Scientist: The target is an unannotated protein from Actinomycetes: MSADSPLPADPSVRRVDITELDILLPACIDMFTSEVGVSPVSGGAGAGYRARIAELIRSGRAFARVDGGRVVFKAEVGTVTEGVCQIQGVWVAPELRGRGLAEPGMAAIVGLARESIAPVVSLYVNDFNTAARKTYAAVGFEQVGTFATVLF

The starting binder is a nanobody, numbered sequentially along its chain: QVQLQESGGGLVQAGGSLRLSCTTSGLKMSAIELSWFRQAPGEEREFVGAINGRDGSTDYADSVKGRFTISRDNAKNTFYLQMNSLKTEDTAVYYCAAKIVVPYYPSDNPPYWGQGTQVTVSS

Predicted starting complex, target first:
Amino acid sequence: MSADSPLPADPSVRRVDITELDILLPACIDMFTSEVGVSPVSGGAGAGYRARIAELIRSGRAFARVDGGRVVFKAEVGTVTEGVCQIQGVWVAPELRGRGLAEPGMAAIVGLARESIAPVVSLYVNDFNTAARKTYAAVGFEQVGTFATVLF
Amino acid sequence: QVQLQESGGGLVQAGGSLRLSCTTSGLKMSAIELSWFRQAPGEEREFVGAINGRDGSTDYADSVKGRFTISRDNAKNTFYLQMNSLKTEDTAVYYCAAKIVVPYYPSDNPPYWGQGTQVTVSS
Repeated sequence: MSADSPLPADPSVRRVDITELDILLPACIDMFTSEVGVSPVSGGAGAGYRARIAELIRSGRAFARVDGGRVVFKAEVGTVTEGVCQIQGVWVAPELRGRGLAEPGMAAIVGLARESIAPVVSLYVNDFNTAARKTYAAVGFEQVGTFATVLF
Repeated sequence: QVQLQESGGGLVQAGGSLRLSCTTSGLKMSAIELSWFRQAPGEEREFVGAINGRDGSTDYADSVKGRFTISRDNAKNTFYLQMNSLKTEDTAVYYCAAKIVVPYYPSDNPPYWGQGTQVTVSS
């Protein structure tokens, strides 16, 4: 996506600070477990996983909305290649899903990533994830590939 | 709890074909790279091939290229190793291994292993 989203951006979505690692990490663990099927901290992997999240924060690639000391929306930029960055790990707190946080949150991420990381924003979404695809279409992402790859 | 279970091993004549299955549970297929390894008695474990569970891309050892094909069936949580034109040197215990490959997870994570299934190719 080479332009800002047409939707209003959530102004409460911002870069995560390193001092917020302990409030971001539970959201990351929940998202990972949901996407992968196992906890990322099981089997002695916890220190490596925590270090990875800290690196995303320190590199300016972690974004969240924090309400009352709790992450309610988050995403990060994982891959950056010549002029294109990829959003990953999009997550809304389970108790707030279906309440319209995802679209303004994604619009904010697109703007923040284009401002500080790369001018073109992409993401990958599985073709069976209908809810996510509807959200991304509303934000202004266009599908460009067979594996439901979506570019901004 | 993660479990990998190989099946489909057995005795086959040289030149024949066999299909191995690796059924996964406890891991989402789109989040892993599934690899096949084999080990003959007294030998080190040898890479056979791999499939990326997200995009279906494959890679093969030179010794099996053109003869072996890896595929997946997402509805059955199952990966397959189709082995054609089998040779006596393909005799081994075959293992599947799953490695988590999402970008926000350490790339050096250890794989999960199956128990293995015996393949014997007779001349």

Colleague: All the structures and binding outcomes here are computed predictions, not measurements.

Scientist: The first design makes the mutation P106D in the binder's CDR3, where Pro106 has no consistent contact with the target. What's the likely effect?

Colleague: Likely no real change in binding. Asp106 only grazes the target's Arg52, apparently too little for the opposite charges to help. The starting design remains the running best.

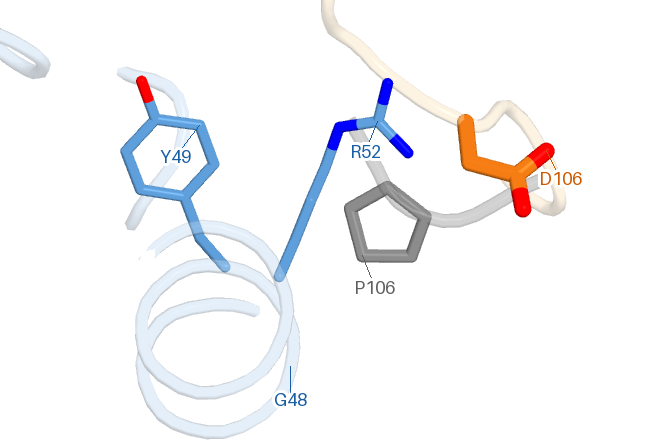
P106D near the target's Gly48, Tyr49 and Arg52, with the old side chain gray, the new one orange and target residues blue. Throughout, dashed lines are the polar contacts of just the one model drawn; the description keeps to bonds found in a majority of the models.

Scientist: In CDR1, Ala31 rests against the target's Val36. Does A31K compromise recognition?

Colleague: Yes, predicted recognition is compromised, so Ala31 stays. No reliable pose emerges, but a long, charged lysine may fit poorly where a methyl group meets a nonpolar surface.

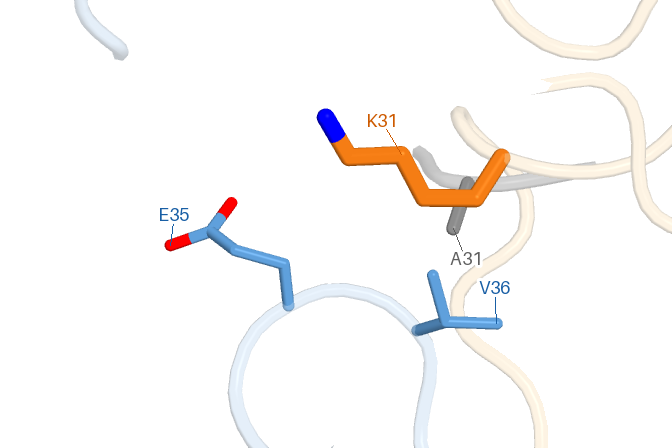
A31K beside the target's Glu35 and Val36.

Scientist: Gly26, also in CDR1, brushes the target's Val36, Gly37 and Val38. Would you keep G26T or drop it?

Colleague: Keep it; predicted binding improves, making this the running best. Thr26 forms a hydrogen bond to the backbone of the target's Gly37. That bond may help secure CDR1 against the target loop, and replacing a flexible glycine may also steady the binder's backbone.

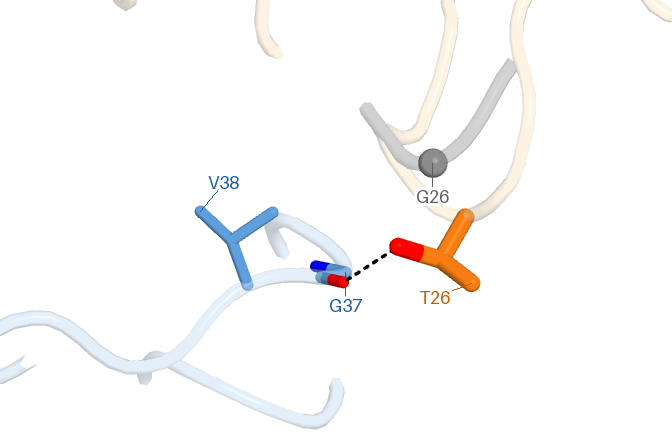
G26T beside the target's Gly37 and Val38.

Scientist: Its neighbor Leu27 lies against the target's Val38. What should we expect from L27F?

Colleague: Likely a loss in binding, so the running best is unchanged. The complex is too uncertain to read contacts from. Both side chains are hydrophobic, so the ring's shape may be awkward in this particular design.

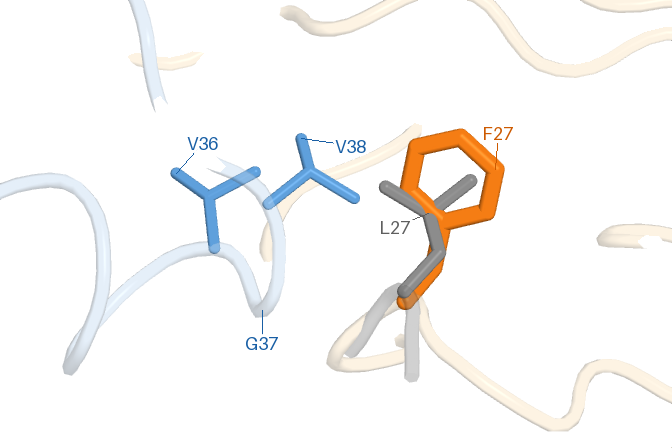
L27F with the target's Val36, Gly37 and Val38.

Scientist: In CDR2, Asp55 sits against the target's Phe147. Does D55I hurt recognition?

Colleague: No, predicted recognition is about the same, and the mutation isn't carried forward. A hydrophobic side chain could suit an aromatic partner, but Ile55 makes only glancing contact with that ring and probably buries little of it.

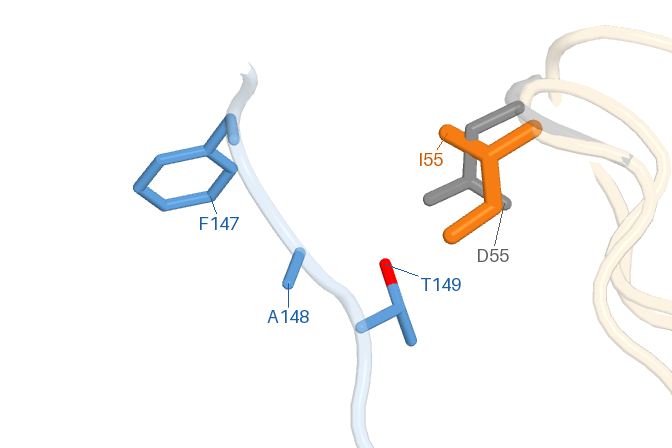
D55I near the target's Phe147, Ala148 and Thr149.

Scientist: Take the same Asp55, against the target's Phe147. Is D55G one to keep or drop?

Colleague: Drop it; modelled binding suffers. Gly55 hardly reaches the ring. Elsewhere, the binder's Thr26 loses its hydrogen bond, and its Ile100 and Tyr105 lose their packing against the target's Phe32 and Tyr49, respectively. Since isoleucine weakens the local contact without a penalty, the cost may come from glycine's flexibility unsettling the wider interface.

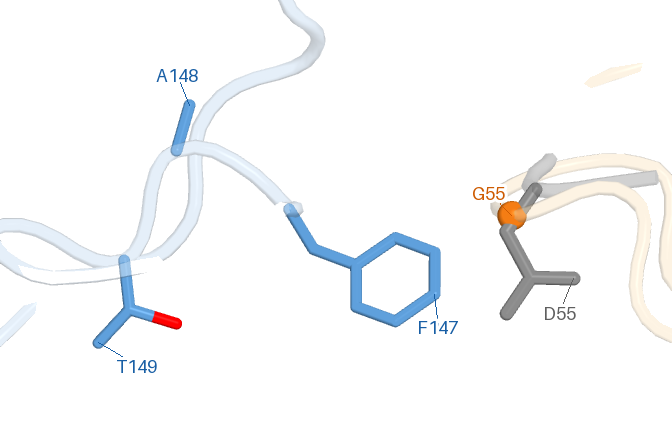
D55G near the target's Phe147, Ala148 and Thr149.

Scientist: The next design combines K28N, A31F, Y105N and Y112R. The binder's Lys28 contacts the target's Glu35 and Val36, with a backbone-to-backbone hydrogen bond to that valine, which the binder's Ala31 also touches. In CDR3, Tyr105 meets the target's Phe32 and Tyr49, and Tyr112 meets its Val38. What's the likely result?

Colleague: Likely a large loss in binding, so none is kept. There is no dependable pose. Trading two aromatic rings for polar groups could remove packing, and Phe31 could crowd the binder's small alanine site, but the effects can't be separated.

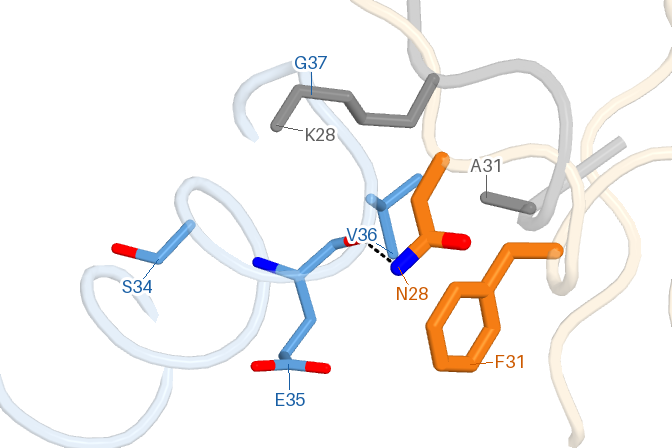
K28N and A31F with the target's Ser34, Glu35, Val36 and Gly37.

Scientist: Now L27F, R54Y, S57N and Y112Q. The binder's Leu27 and Tyr112 both touch the target's Val38. In CDR2, Arg54 lies against the target's Tyr124, while Ser57 has no regular partner. Is recognition compromised?

Colleague: Yes, severely in the prediction, and the running best stands. The binder can't be placed with confidence. Changing two partners of the target's Val38 at once may contribute, though the CDR2 mutations could matter too.

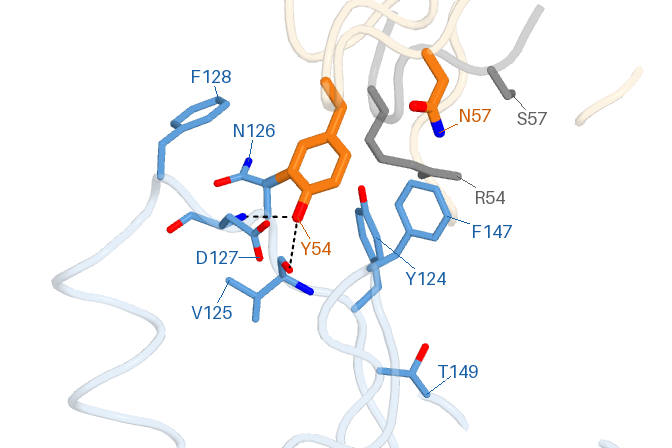
R54Y and S57N near target residues including Tyr124, Asn126 and Phe147.

Scientist: Consider L27F, S30K, V102Y and Y104L. In CDR1, Leu27 touches the target's Val38 and Ser30 has no stable contact. In CDR3, Val102 touches the target's Val36, while Tyr104 meets the target's Met31, Phe32 and Gln88 and hydrogen-bonds to its Glu35. Keep or drop?

Colleague: Keep it; predicted binding improves, and all four join G26T in the running best. The binder's Tyr102 spreads across Phe32, Glu35 and Val36 on a target helix, and its Leu104 reaches Leu56 on another. Its Phe27 retains the contact with the target's Val38, and its Lys30 finds no lasting partner.

Scientist: Does the binder give anything up?

Colleague: Besides the old Tyr104 contacts, it loses the Thr26 hydrogen bond and the packing of Arg54 and Tyr105 against the target's Tyr124 and Tyr49, respectively. The new CDR3 packing plausibly outweighs that, though no single mutation can take the credit. L27F is unfavorable alone, so either its effect depends on context or the others compensate.

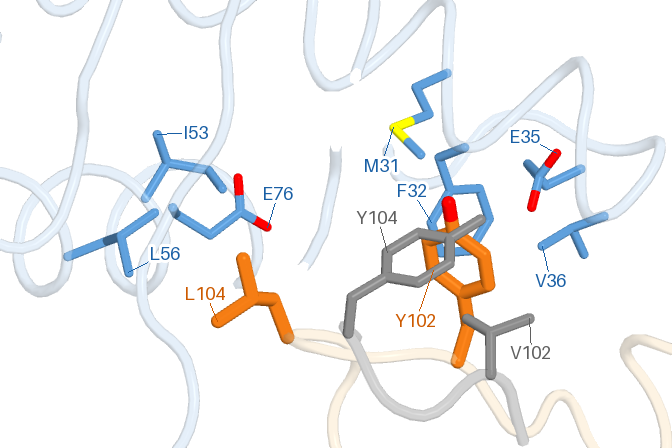
Y104L and V102Y near the target's Phe32, Glu35, Val36 and Leu56, with the old binder laid onto the new pose.

Scientist: The binder's Tyr102 now covers the target's Phe32, Glu35 and Val36. What's the likely effect of Y102K?

Colleague: Likely a large loss in binding, so Tyr102 stays. No trustworthy pose results. Lysine could in principle pair with the glutamate, but it is probably a poor substitute for a ring over the two hydrophobic residues.

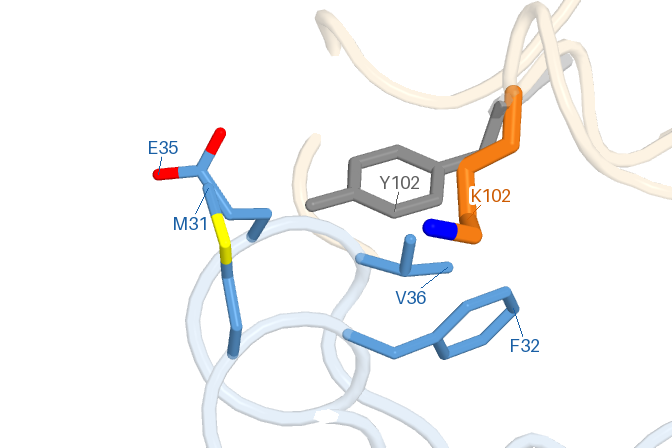
Y102K, laid onto the earlier pose, with the target's Met31, Phe32, Glu35 and Val36.

Scientist: Does Y102N, with a neutral side chain at that same patch, compromise recognition?

Colleague: Yes, predicted recognition weakens, and tyrosine stays again. Of the three target partners, Asn102 keeps only Phe32, although the binder's Arg54 regains the target's Tyr124. Together with the lysine result, this suggests that the patch favors a broad, largely nonpolar surface.

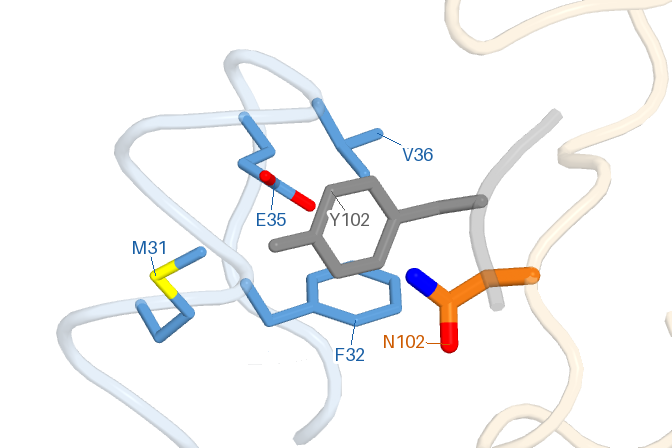
Y102N with the target's Met31, Phe32, Glu35 and Val36.

Scientist: Next come K28F, R54Q, Y105L and P106E. The binder's Lys28 holds the target's Glu35 and Val36, backbone bond included, and its Arg54 skims the target's Asn126. Its Tyr105 meets the target's Phe32 and Pro40, and its Pro106 now rests on the target's Arg52. Would you keep this design?

Colleague: Drop it; computed binding suffers badly. Without a credible pose, the cause is unclear. The binder's Lys28 and Tyr105 also change together in an earlier design with a large loss, hinting that at least one matters.

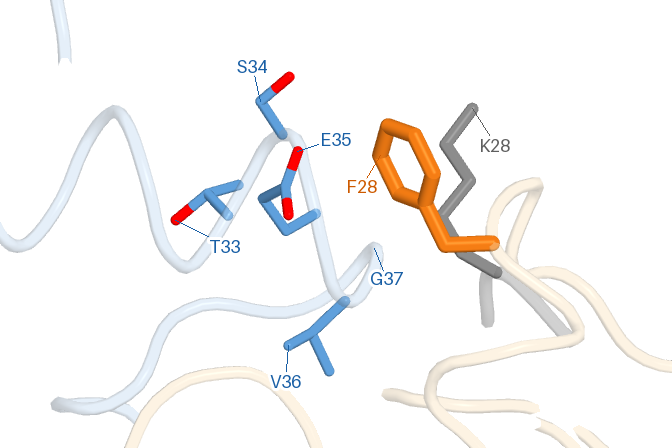
K28F, laid onto the earlier pose, along the target's Thr33 to Gly37.

Scientist: What would F27L, N52D, Y102G and L104Y do together? The binder's Phe27 touches the target's Val38, its Tyr102 covers the helical patch around the target's Phe32, and its Leu104 meets the target's Leu56. Asn52 in CDR2 has no persistent contact.

Colleague: Likely a large loss in binding, so none carries forward. The pose shifts. The binder's Leu27 still reaches the target's Val38, but its Asp52, Gly102 and Tyr104 have no settled partners, and its Tyr105 leaves the target's Pro40. The target's Gly37 gains a backbone hydrogen bond from the binder's Thr26 and packing from its Lys28. Those CDR1 gains apparently can't make up for the lost CDR3 contacts.

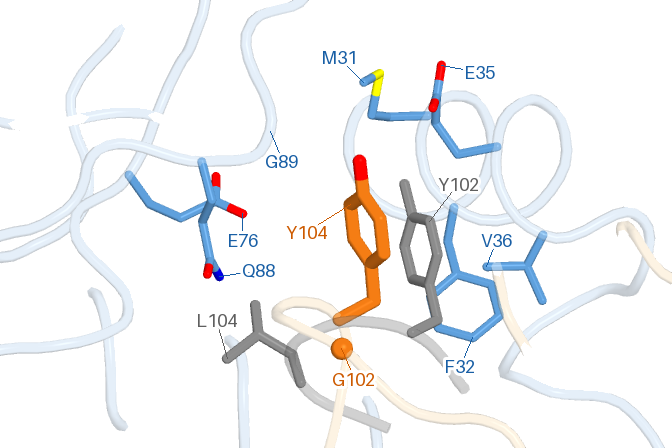
L104Y and Y102G near target residues including Phe32, Glu35, Val36 and Gln88.

Scientist: Another design has T26S, F27M, K28E and P103L. The binder's Thr26 lightly touches the target's Val36 to Val38, while its Phe27 and Lys28 keep their contacts with the target's Val38, Glu35 and Val36. Pro103 in CDR3 rests on Gln88 in a target strand. Does recognition suffer?

Colleague: Yes, it is predicted to fall sharply, and the running best holds. The model gives no clear placement. The binder's Glu28 might repel the target's Glu35, and losing proline might loosen CDR3, but neither mutation is tested alone.

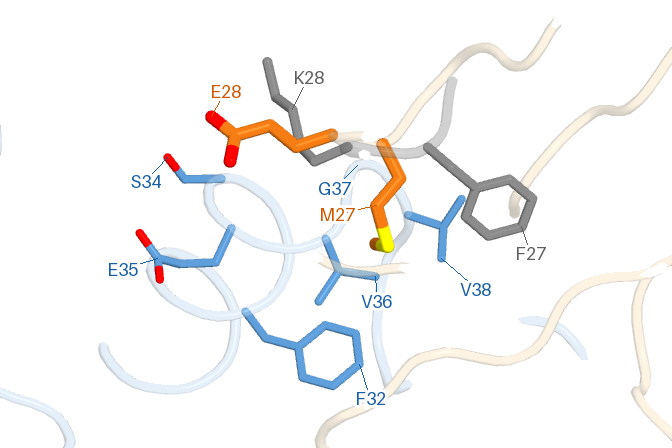
K28E and F27M, laid onto the earlier pose, near the target's Glu35, Val36 and Val38.

Scientist: How about T26G, Y102V, L104W and S107Y? The binder's Thr26 skims the target loop around Gly37, its Tyr102 and Leu104 contact the two target helices, and its Ser107 has no steady partner. Keep or drop?

Colleague: Drop it; expected binding is far worse. The pose is unresolved. Valine offers less surface than tyrosine, and tryptophan may be too bulky for the leucine site, though the other two mutations may contribute.

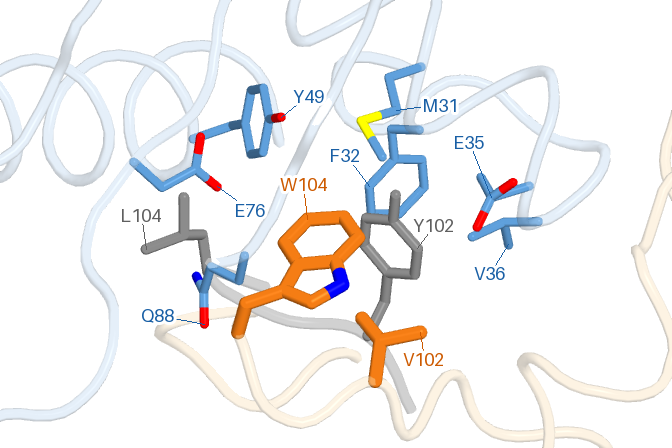
L104W and Y102V, laid onto the earlier pose, near the target's Phe32, Val36, Tyr49 and Gln88.

Scientist: The binder's Pro106 sits against the target's Arg52. What's the likely effect of P106L?

Colleague: Likely a gain in binding, and this becomes the running best. Leu106 keeps that contact and adds the target's Gly48. Glycine leaves the helix surface exposed and arginine has a nonpolar stem, so leucine may settle across both. That would fit the lack of benefit from a short, charged aspartate, although P106D is made in a different background.

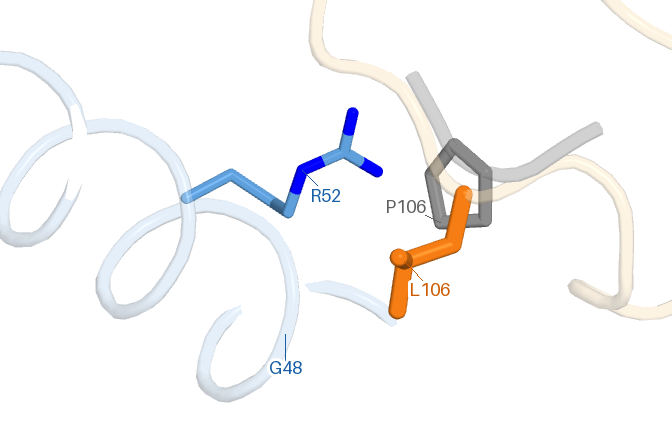
P106L beside the target's Gly48 and Arg52.

Scientist: Now F27W, I100V, L104P and L106S. The binder's Phe27 meets the target's Val38, and its Ile100 meets the target's Phe32 and Val36. Its Leu104 now touches the target's Ile53 and Leu56, and its Leu106 the target's Gly48 and Arg52. Is recognition compromised?

Colleague: Yes, heavily in the prediction, so all four are discarded. No convincing pose appears. Three CDR3 side chains shrink together, which may strip away hydrophobic packing, while tryptophan may crowd CDR1.

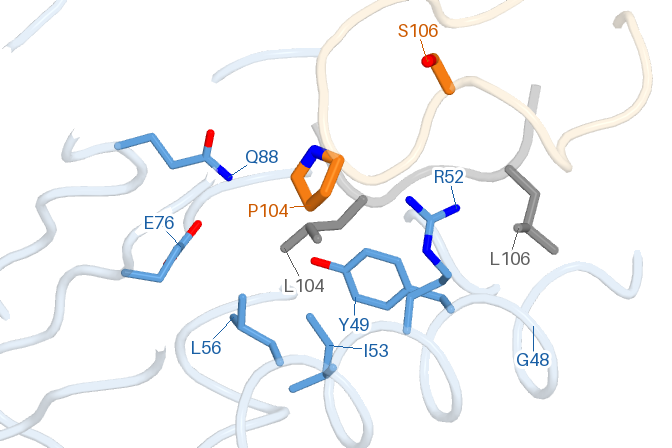
L104P and L106S, laid onto the earlier pose, near the target's Gly48, Arg52, Ile53 and Leu56.

Scientist: Take T26G, F27L, Y102V and L104W. The binder's Thr26 grazes the target loop where its Phe27 meets the target's Val38. Its Tyr102 covers the target's Phe32, Glu35 and Val36, and its Leu104 the target's Ile53 and Leu56. Would you keep this one?

Colleague: Drop it; predicted binding suffers greatly, and the pose is too uncertain to interpret. It shares T26G, Y102V and L104W with an earlier design that also fares far worse, which casts suspicion on that set without singling out a member.

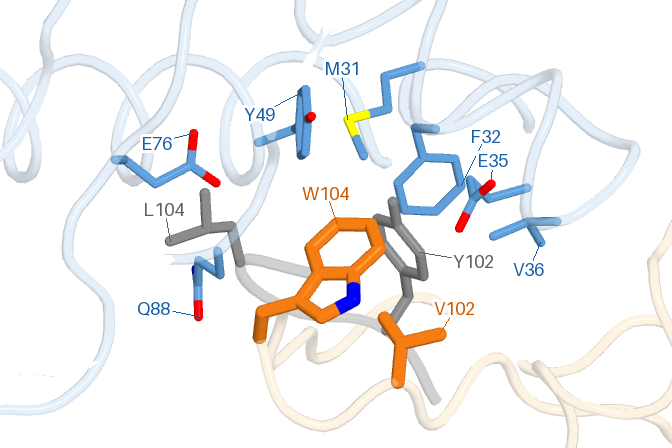
L104W and Y102V, laid onto the earlier pose, with the target's Met31, Phe32, Glu35 and Val36.

Scientist: Which design is best overall?

Colleague: The one carrying G26T, L27F, S30K, V102Y, Y104L and P106L. It is predicted to bind far better than the start, with moderate confidence in the modelled interface. Its sequence is: QVQLQESGGGLVQAGGSLRLSCTTSTFKMKAIELSWFRQAPGEEREFVGAINGRDGSTDYADSVKGRFTISRDNAKNTFYLQMNSLKTEDTAVYYCAAKIVYPLYLSDNPPYWGQGTQVTVSS

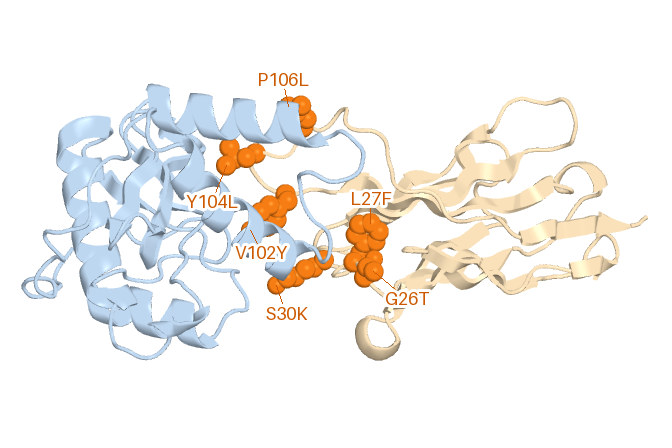
The whole final complex, with the target pale blue, the binder pale orange and side chains that differ from the start as orange spheres.

Scientist: So what does this target want from a binder?

Colleague: The predictions favor a largely hydrophobic CDR3 spanning two target helices. The binder's Ile100 and Tyr102 cover the target's Phe32 and Val36, and its Tyr105 meets the target's Phe32, Pro40 and Ala45. Leucines at binder positions 104 and 106 follow the target helix from Gly48 to Leu56, while the binder's Pro103 rests on the target's Gln88. Within CDR3, single mutations best support the ring at 102 and the leucine at 106.

In CDR1, they favor threonine at 26, although its hydrogen bond doesn't persist, and a hydrophobic residue at 27 against the target's Val38. The binder's Lys28 supplies a backbone bond to the target's Val36, with its small Ala31 alongside. They argue against lysine at binder position 31, glycine at 55, lysine or asparagine at 102, and shrinking several CDR3 packing residues at once.